Interviewer: The target is a STAS domain-containing protein from Pseudonocardia.

Its sequence is: MVRFDGAELSVEVCSPGLRVVRMAGVLDRTTVCRLAGLLATQLARPGCGGHLVVDLGEVGFFATDDLGPLRQAREAARASGVSLHLAGVSARTSLLPVGVTGALAEFSLFDTVERAQQELVGGHAAVGVGGPRDR

The starting minibinder is: MLTKKEARKKYIEILKKLKKAVKKGGSEKVAKEARKILKKVVKEIKGHDDYQFVDFGIWVMKRIKKAKDKKKAAKRALRLIRKAIRFYKKLL

Folding the sequences together gives this model.
């Protein structure tokens, strides 16, 4: 776990091809840049492949709707063959300001990290009958 | 119904009360005070489009309650509450 400027950041390798970056605290202009920096670090590591899931479920307060650094991280991930996803915000969308929900909606979203694991790892399982189609 | 500016002033007042409770108490006192503050707040801000500060108060309580080191968790919570206050002040 790494802390800067009121954010707690951690990385977990959940399976081959799926890493989870977790953030807790306040998401503001400074901490979103630090989150994006950590994502860039993960992309530079050997063996980073498949998927990066950013778990925002422990973000207590969104103090910015400018997610440009995360969009840049998504583009860098795509350039490296890695898909970037966000998780953990869907239960809160009715409580968040429209600018924040609009910015989050531009990303691939999962309800939870567990859901993302099921869909992303299950989709990479060797023998799926059709892809996972979920609600 | 409050204007957006009036609501944000109210959010700031309530966050300052949460901050005071965090400064004064252990996790139990913080939880009781936060619940009292949040119940009152929900009624007062009815009809506005920014309710995340309600969840934030609950989130703060849970983080302090779950923490092994309550003193460090309280110190961190105070920093985060100050960030939320600063955010709303900029919107005034």
């Amino acid at each position: 776990m790494v802390r800067f400027d009121g954010a707690e950041l951690s990385v977990e390798v959940c399976s081959p091809g799926l890493r989870v970056v977790r953030m807790a605290g306040v998401l503001d202009r400074t901490t979103v840049c630090r989150l994006a920096g950590l994502l860039a670090t993960q992309l530079a590591r050997p063996g980073c492949g498949g998927h990066l899931v950013v778990d925002l479920g422990e973000v207590g307060f969104f103090a910015t709707d400018d997610l440009g650094p995360l969009r840049q991280a998504r583009e860098a991930a795509r350039a490296s063959g890695v898909s970037l996803h966000l998780a953990g915000v869907s239960a809160r969308t009715s409580l968040l300001p429209v600018g924040v929900t609009g910015a989050l909606a531009e990303f691939s979203l999962f309800d939870t990290v567990e859901r993302a694991q099921q869909e992303l790892v299950g989709g990479h399982a060797a023998v799926g009958v059709g892809g996972p189609r979920d609600r | 119904m409050l204007t957006k500016k009036e609501a944000r002033k109210k959010y700031i007042e309530i966050l300052k009360k949460l901050k005071k409770a965090v400064k004064k108490g252990g996790s139990e006192k913080v939880a009781k005070e936060a619940r009292k503050i949040l119940k009152k707040v929900v009624k007062e801000i009815k009809g506005h489009d920014d309710y995340q500060f309600v969840d934030f108060g609950i989130w703060v309580m849970k983080r302090i309650k779950k923490a092994k080191d309550k003193k460090k968790a309280a110190k961190r919570a105070l920093r985060l509450i100050r960030k939320a206050i600063r955010f709303y002040k900029k919107l005034l």

All structures and binding outcomes here are computed predictions, not measurements.

The first round is A84M. What does that change do?

Designer: A84, in the binder's fourth helix, rests against the target's F61. With methionine there, the design is a far poorer predicted binder, and the model cannot place it reliably on the target. The space beside the F61 ring probably takes a methyl group but not a long side chain. The starting design remains the reference, the best so far, on which each new change is made.

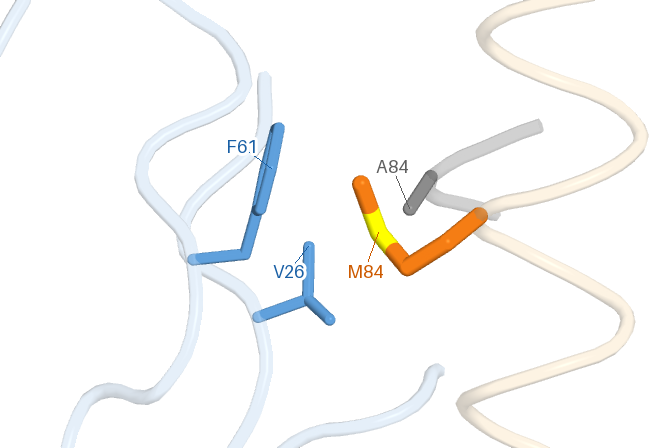
A84M beside target V26 and F61, with the old side chain in gray, the new one in orange and target residues in blue. Throughout, dashed lines are the polar contacts of just the one model drawn; the discussion ignores those that don't recur across predictions.

Interviewer: What about D50I?

Designer: D50 sits in the binder loop before the third helix, against the target's P97. The change brings a large predicted loss and leaves no dependable structure of the complex. Isoleucine might seem a natural neighbor for proline, but aspartate often supports turn shapes that a branched side chain resists, which may matter more here.

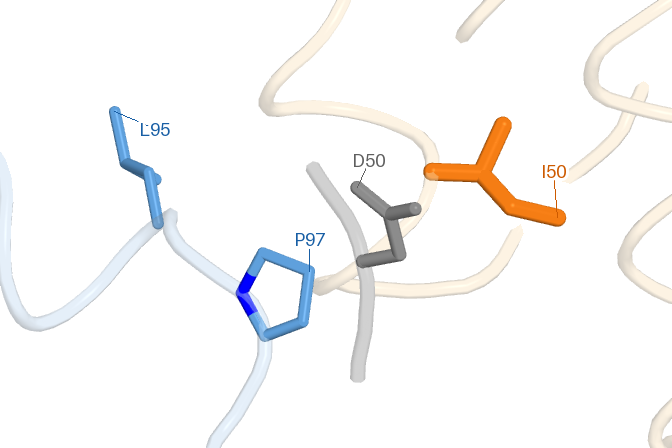
D50I with target residues L95 and P97.

Interviewer: Round three is Q52W. How does it fare?

Designer: Q52, in the binder's third helix, contacts the target's F61, F62 and L96. It also hydrogen-bonds to the backbone of F62, while its own backbone bonds to that of target L95. Tryptophan comes out far behind in the prediction, with no settled binding position. I suspect the ring is too bulky and cannot reproduce glutamine's bond to F62.

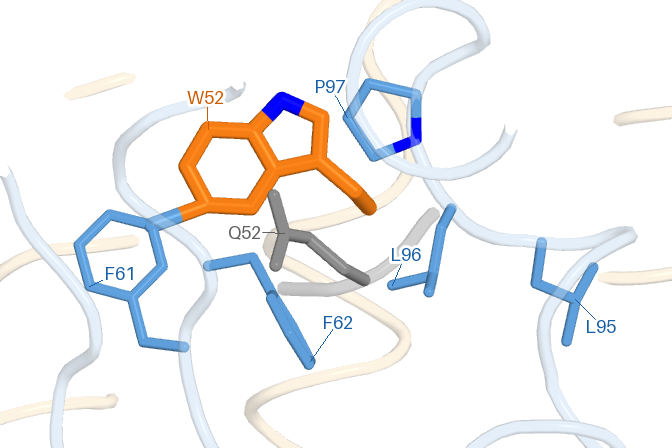
Q52W among target residues F61, F62, L95, L96 and P97.

Interviewer: And F56R, a turn further along that helix?

Designer: The binder's F56 lies over the target's G60 and F61. Arginine is expected to reduce affinity sharply, and no trustworthy contacts emerge for it. Glycine has no side chain, so it leaves backbone exposed for a flat ring to cover. A flexible, charged residue is probably a poor substitute on that surface.

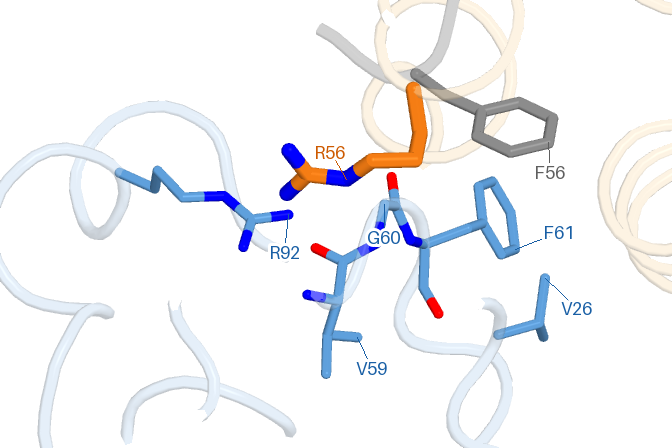
F56R near target residues V59, G60 and F61.

Interviewer: What happens with L80R?

Designer: L80, in the binder's fourth helix, touches the target's G6, G25 and V26. This variant is a better predicted binder and becomes the reference. R80 still lies against G25 and V26, and it adds a hydrogen bond to the G6 backbone and a salt bridge with target E8. Its carbon stem seems to take over leucine's job while the charged tip reaches polar partners that leucine cannot use.

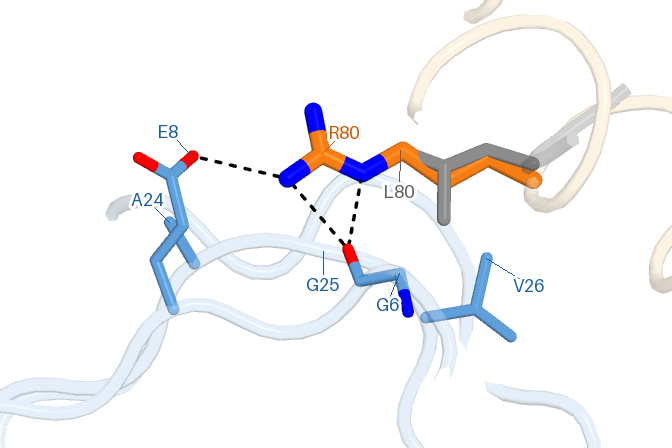
L80R with target residues G6, E8, G25 and V26.

Interviewer: Round six exchanges one aromatic residue for another, Y88W. What is the result?

Designer: Y88 is one of several side chains in the binder's fourth helix that meet the target's F61. Tryptophan falls far behind the new reference in the prediction. The binder's placement becomes uncertain, so I can only infer that the double ring does not fit among the residues gathered around F61.

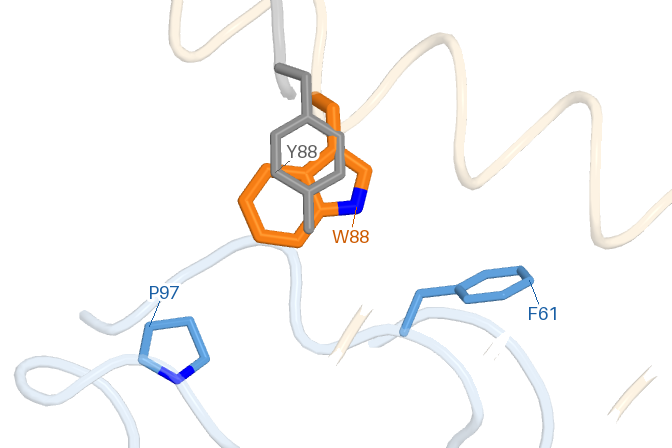
Y88W alongside target F61 and P97.

Interviewer: How about D55I?

Designer: D55, in the binder's third helix, only grazes the target's L95. The change is a large predicted loss, with no convincing arrangement of the two proteins. So faint a contact does not explain that result. The aspartate may matter to the binder's own local structure or charge balance.

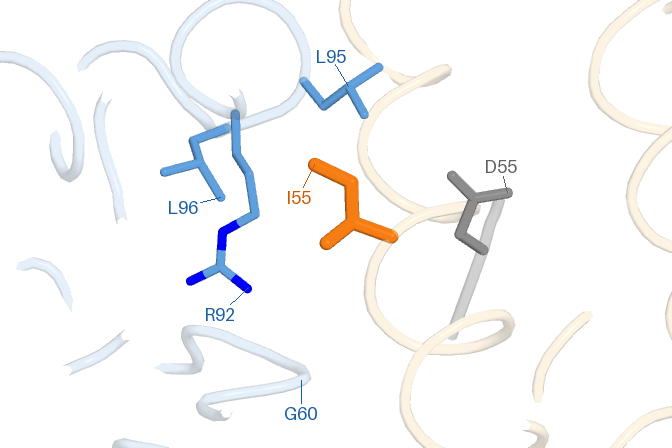
D55I near target residues G60, R92, L95 and L96.

Interviewer: Round eight is R80K. How do the two basic residues compare?

Designer: The binder's R80 bonds to the target's G6 backbone, pairs with E8 and leans on G25 and V26. Lysine makes a much poorer predicted binder, with no reliable bound position, so arginine stays. Positive charge alone seems insufficient. Lysine has neither arginine's broad hydrogen-bonding tip nor the branched nonpolar shape of the original leucine, and may therefore fill neither role.

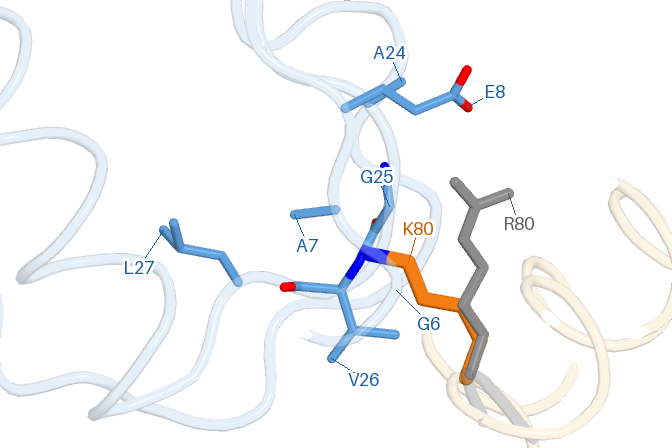
R80K with target residues G6, E8, G25 and V26.

Interviewer: What does D49I do?

Designer: D49, in the binder's loop, makes only glancing contact with the target's L96, P97 and V98. Isoleucine is expected to reduce affinity greatly, and the complex is left poorly defined. Those light contacts offer little explanation. As at neighboring position 50, the loop may need aspartate to hold its shape.

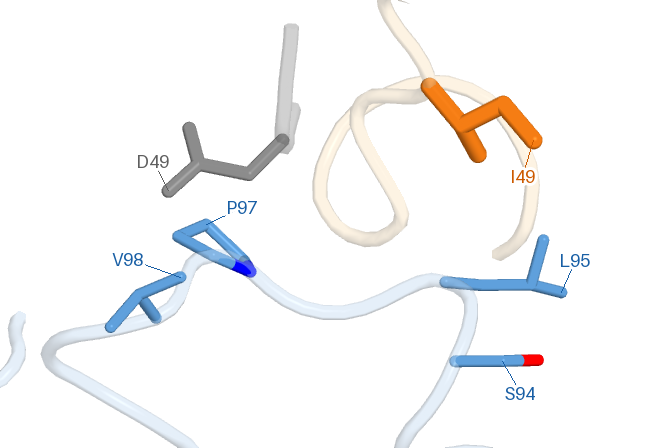
D49I beside target residues S94, L95, P97 and V98.

Interviewer: Round ten is F87Y. What comes of adding a hydroxyl?

Designer: F87, in the binder's fourth helix, sits against the target's F61 and A63. Tyrosine comes out ahead in the prediction, so the reference now carries both L80R and F87Y. Y87 touches the same two residues and shows no new hydrogen bond to the target, so the contacts do not account for the gain. Possibly the hydroxyl suits a partly exposed edge of the interface while the ring keeps its place.

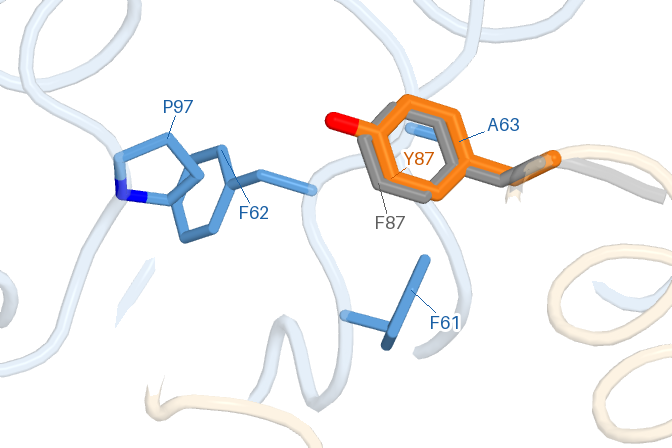
F87Y with target residues F61, F62, A63 and P97.

Interviewer: And K83F, on the same helix?

Designer: The binder's K83 lies along the target's D5, V26 and D28, forming salt bridges with both aspartates. Phenylalanine gives a large predicted loss. The binder shifts, and F83 meets target G6 and G25 instead. Binder Q52 picks up target P97, and binder F53 reaches target G60 and F61. However, binder D50 leaves P97, and binder Y51 and Q52 lose their backbone bonds to target L95. The lysine's salt bridges probably help keep the whole interface aligned.

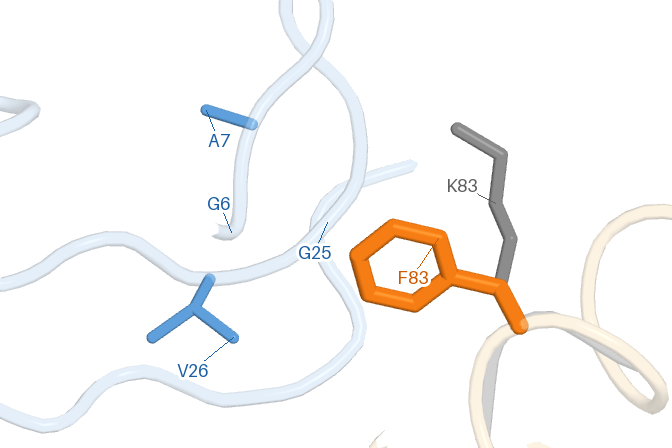
K83F near target residues G6, A7, G25 and V26.

Interviewer: Round twelve returns to position 88 with Y88V. How does that go?

Designer: The binder's Y88 still rests on the target's F61. With valine, the design is a far poorer predicted binder. V88 scarcely reaches F61, and elsewhere binder R76 and R79 lose their close packing with target E8 and G6, respectively. Taken with the tryptophan result, this suggests a narrow size preference, with valine too short and tryptophan too broad.

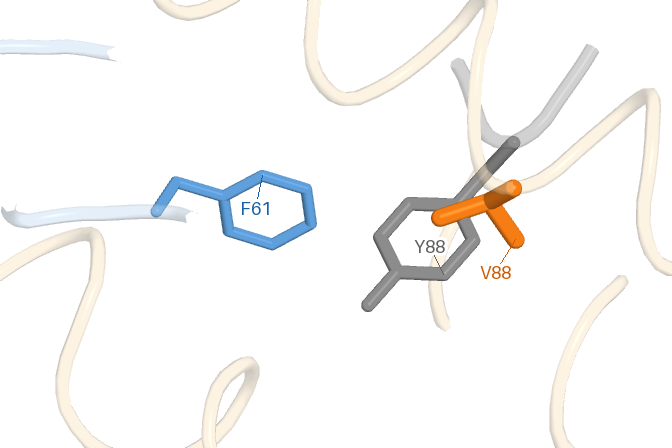
Y88V next to target F61.

Interviewer: What about Q52F?

Designer: The binder's Q52 is tucked among the target's F61, F62 and L96, with hydrogen bonds to the backbone at F62 and L95. Phenylalanine comes out far behind in the prediction, and the model finds no secure placement. The ring is smaller than tryptophan's, but it has no polar group, so the missing bond to F62 is again a plausible cause.

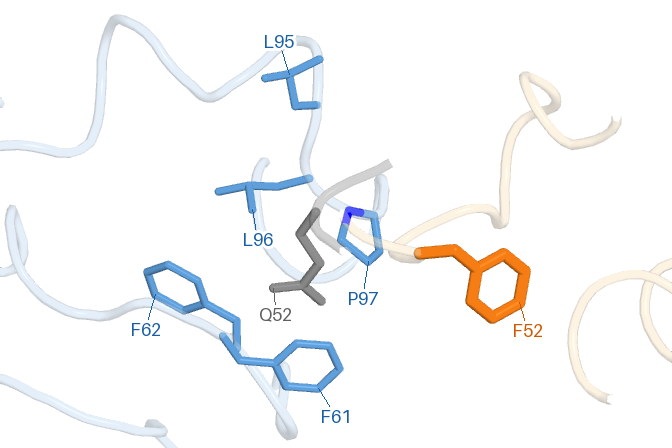
Q52F among target residues F61, F62, L95 and L96.

Interviewer: And Q52M?

Designer: It replaces the same glutamine, with the same packing and hydrogen bonds. This too is a large predicted loss, without a credible bound structure. The comparison is useful because methionine is flexible and close to glutamine in size. Bulk alone is therefore unlikely to explain all three substitutions. What they share is the loss of the amide that can bond to the target's backbone.

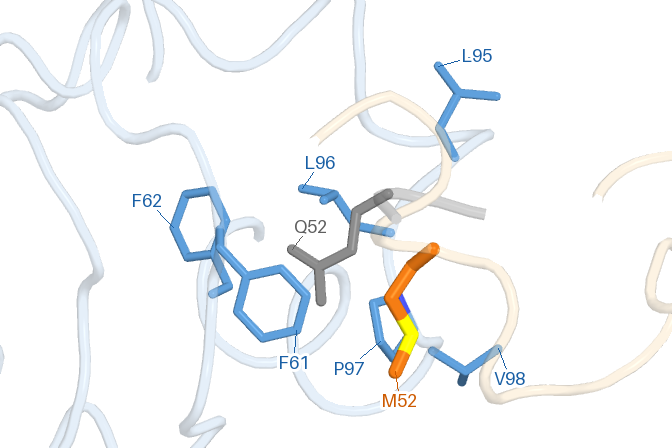
Q52M with target residues F61, F62, L95 and L96.

Interviewer: Round fifteen is R80K again, now with Y87 present. What happens?

Designer: The binder's R80 has the same target partners as before: G6, E8, G25 and V26. Lysine is again expected to reduce affinity steeply, and again its contacts cannot be read with confidence. The preference holds with either ring at position 87, which supports the idea that arginine's shape and hydrogen bonding count for more than simply being positive.

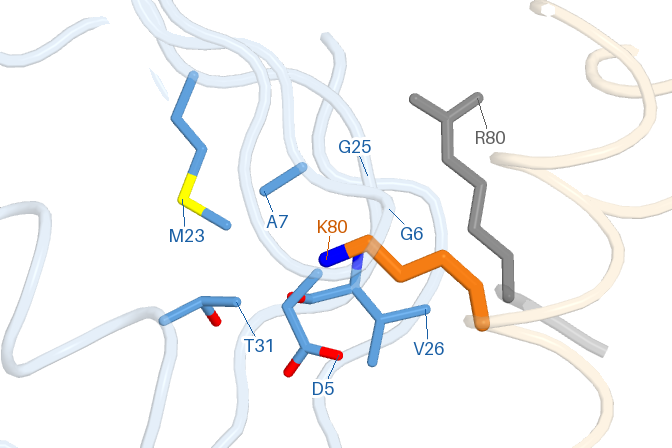
R80K near target residues D5, G6, G25 and V26.

Interviewer: How does R63I fare?

Designer: R63, in the binder's third helix, forms salt bridges with the target's E8 and E58. Isoleucine makes a much poorer predicted binder, one with no well-defined position on the target. A short nonpolar side chain cannot bridge two glutamates, and it probably leaves that acidic patch short of a counter-charge.

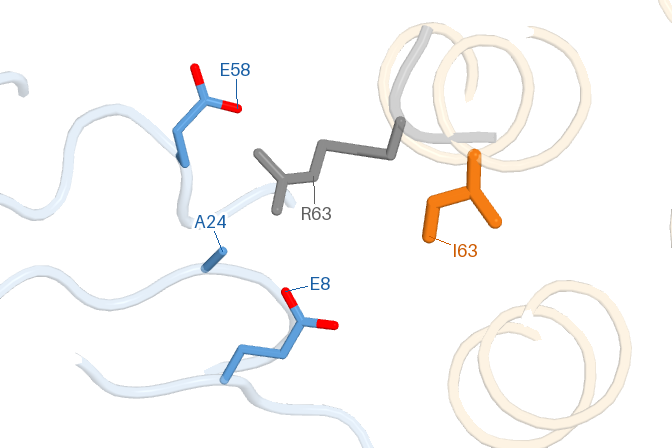
R63I with target residues E8, A24 and E58.

Interviewer: What is the effect of R76P?

Designer: R76, in the binder's fourth helix, makes a salt bridge with the target's E8, but also touches the target's R3, a like charge. Proline comes out far behind in the prediction. P76 keeps no consistent contact with the target, and the binder moves. Its D50 loses contact with target P97, while its W59 and R63 lose their hydrogen bond and salt bridge to target E58. Any relief from repulsion seems outweighed by the lost pairing with E8, by proline's tendency to disrupt helices, or by both.

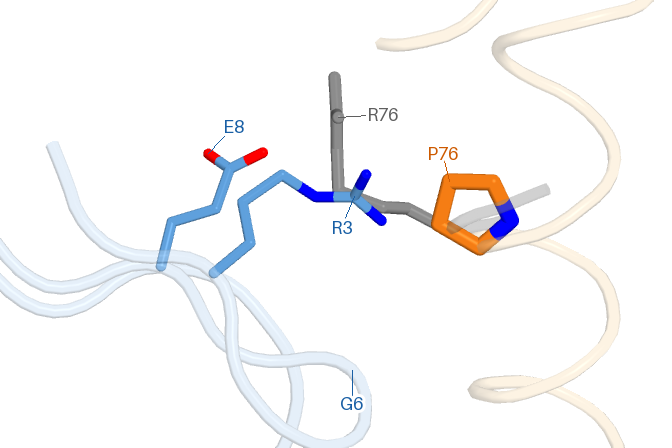
R76P beside target residues R3, G6 and E8.

Interviewer: And W59N?

Designer: W59, in the binder's third helix, covers the target's G25, E58 and G60 and hydrogen-bonds to E58. The change is a large predicted loss. The binder shifts, leaving N59 just brushing target R92. Binder D50 parts from target P97, and the backbone bonds from binder Y51 and Q52 to target L95 disappear. Asparagine can form hydrogen bonds, but it probably lacks the reach and broad face needed across those two glycines.

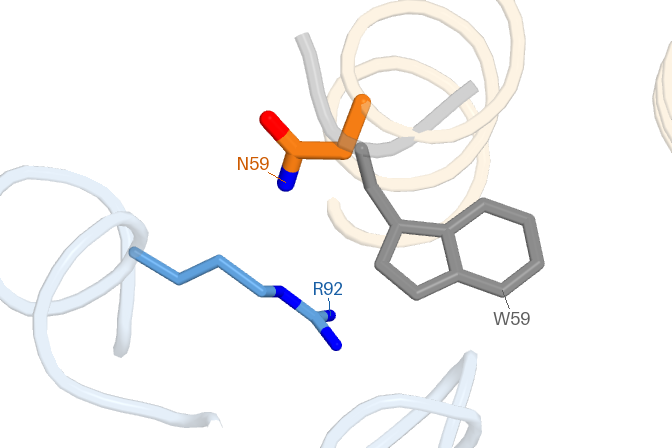
W59N with target residue R92.

Interviewer: Which design is the best overall?

Designer: The one carrying L80R and F87Y, with no other changes. It is a far better predicted binder than the starting design, and its interface is modelled with confidence.

Its sequence is: MLTKKEARKKYIEILKKLKKAVKKGGSEKVAKEARKILKKVVKEIKGHDDYQFVDFGIWVMKRIKKAKDKKKAAKRALRRIRKAIRYYKKLL

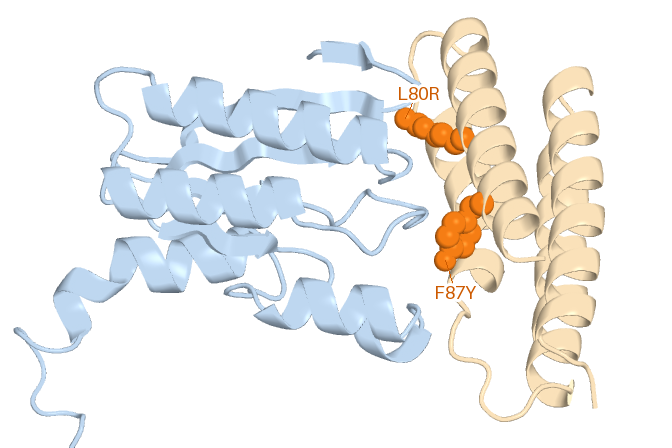
The final complex, with the target in pale blue, the binder in pale orange and the side chains from L80R and F87Y as orange spheres.

Interviewer: So what does this target want from a binder?

Designer: The predictions favor positive side chains facing its acidic residues. Binder R63 pairs with target E8 and E58, binder R76 and R80 with E8, binder R79 with target D5, and binder K83 with target D5 and D28. At position 80 they favor arginine in particular, which combines packing, a salt bridge and a bond to the target's backbone.

They also favor closely fitted rings. Binder W59 and F56 cover the flat surface at target G25, G60 and F61. Tyrosines at binder positions 87 and 88 gather around F61, with a small alanine at 84.

Along the target's stretch from L95 to V98, they favor keeping the binder's loop and its neighbors as they are. In the final model, binder D49 and D50 touch target P97, D49 bonds to the backbone of target V98, and binder Y51 and Q52 make backbone bonds to target L95. Position 52 does best as glutamine, whose amide can also reach the backbone of target F62.

Interviewer: And what should a binder avoid?

Designer: The predictions go against trading these polar or charged residues, or binder D55, for hydrophobic ones, even where the nearby target surface is nonpolar or the contact looks slight. They also disfavor lysine at 80, proline at 76, methionine at 84, a much larger or smaller residue at 88, and polar replacements for the rings at 56 and 59. Both predicted gains come from changes that keep the existing contacts while adding a polar group at the tip of the side chain.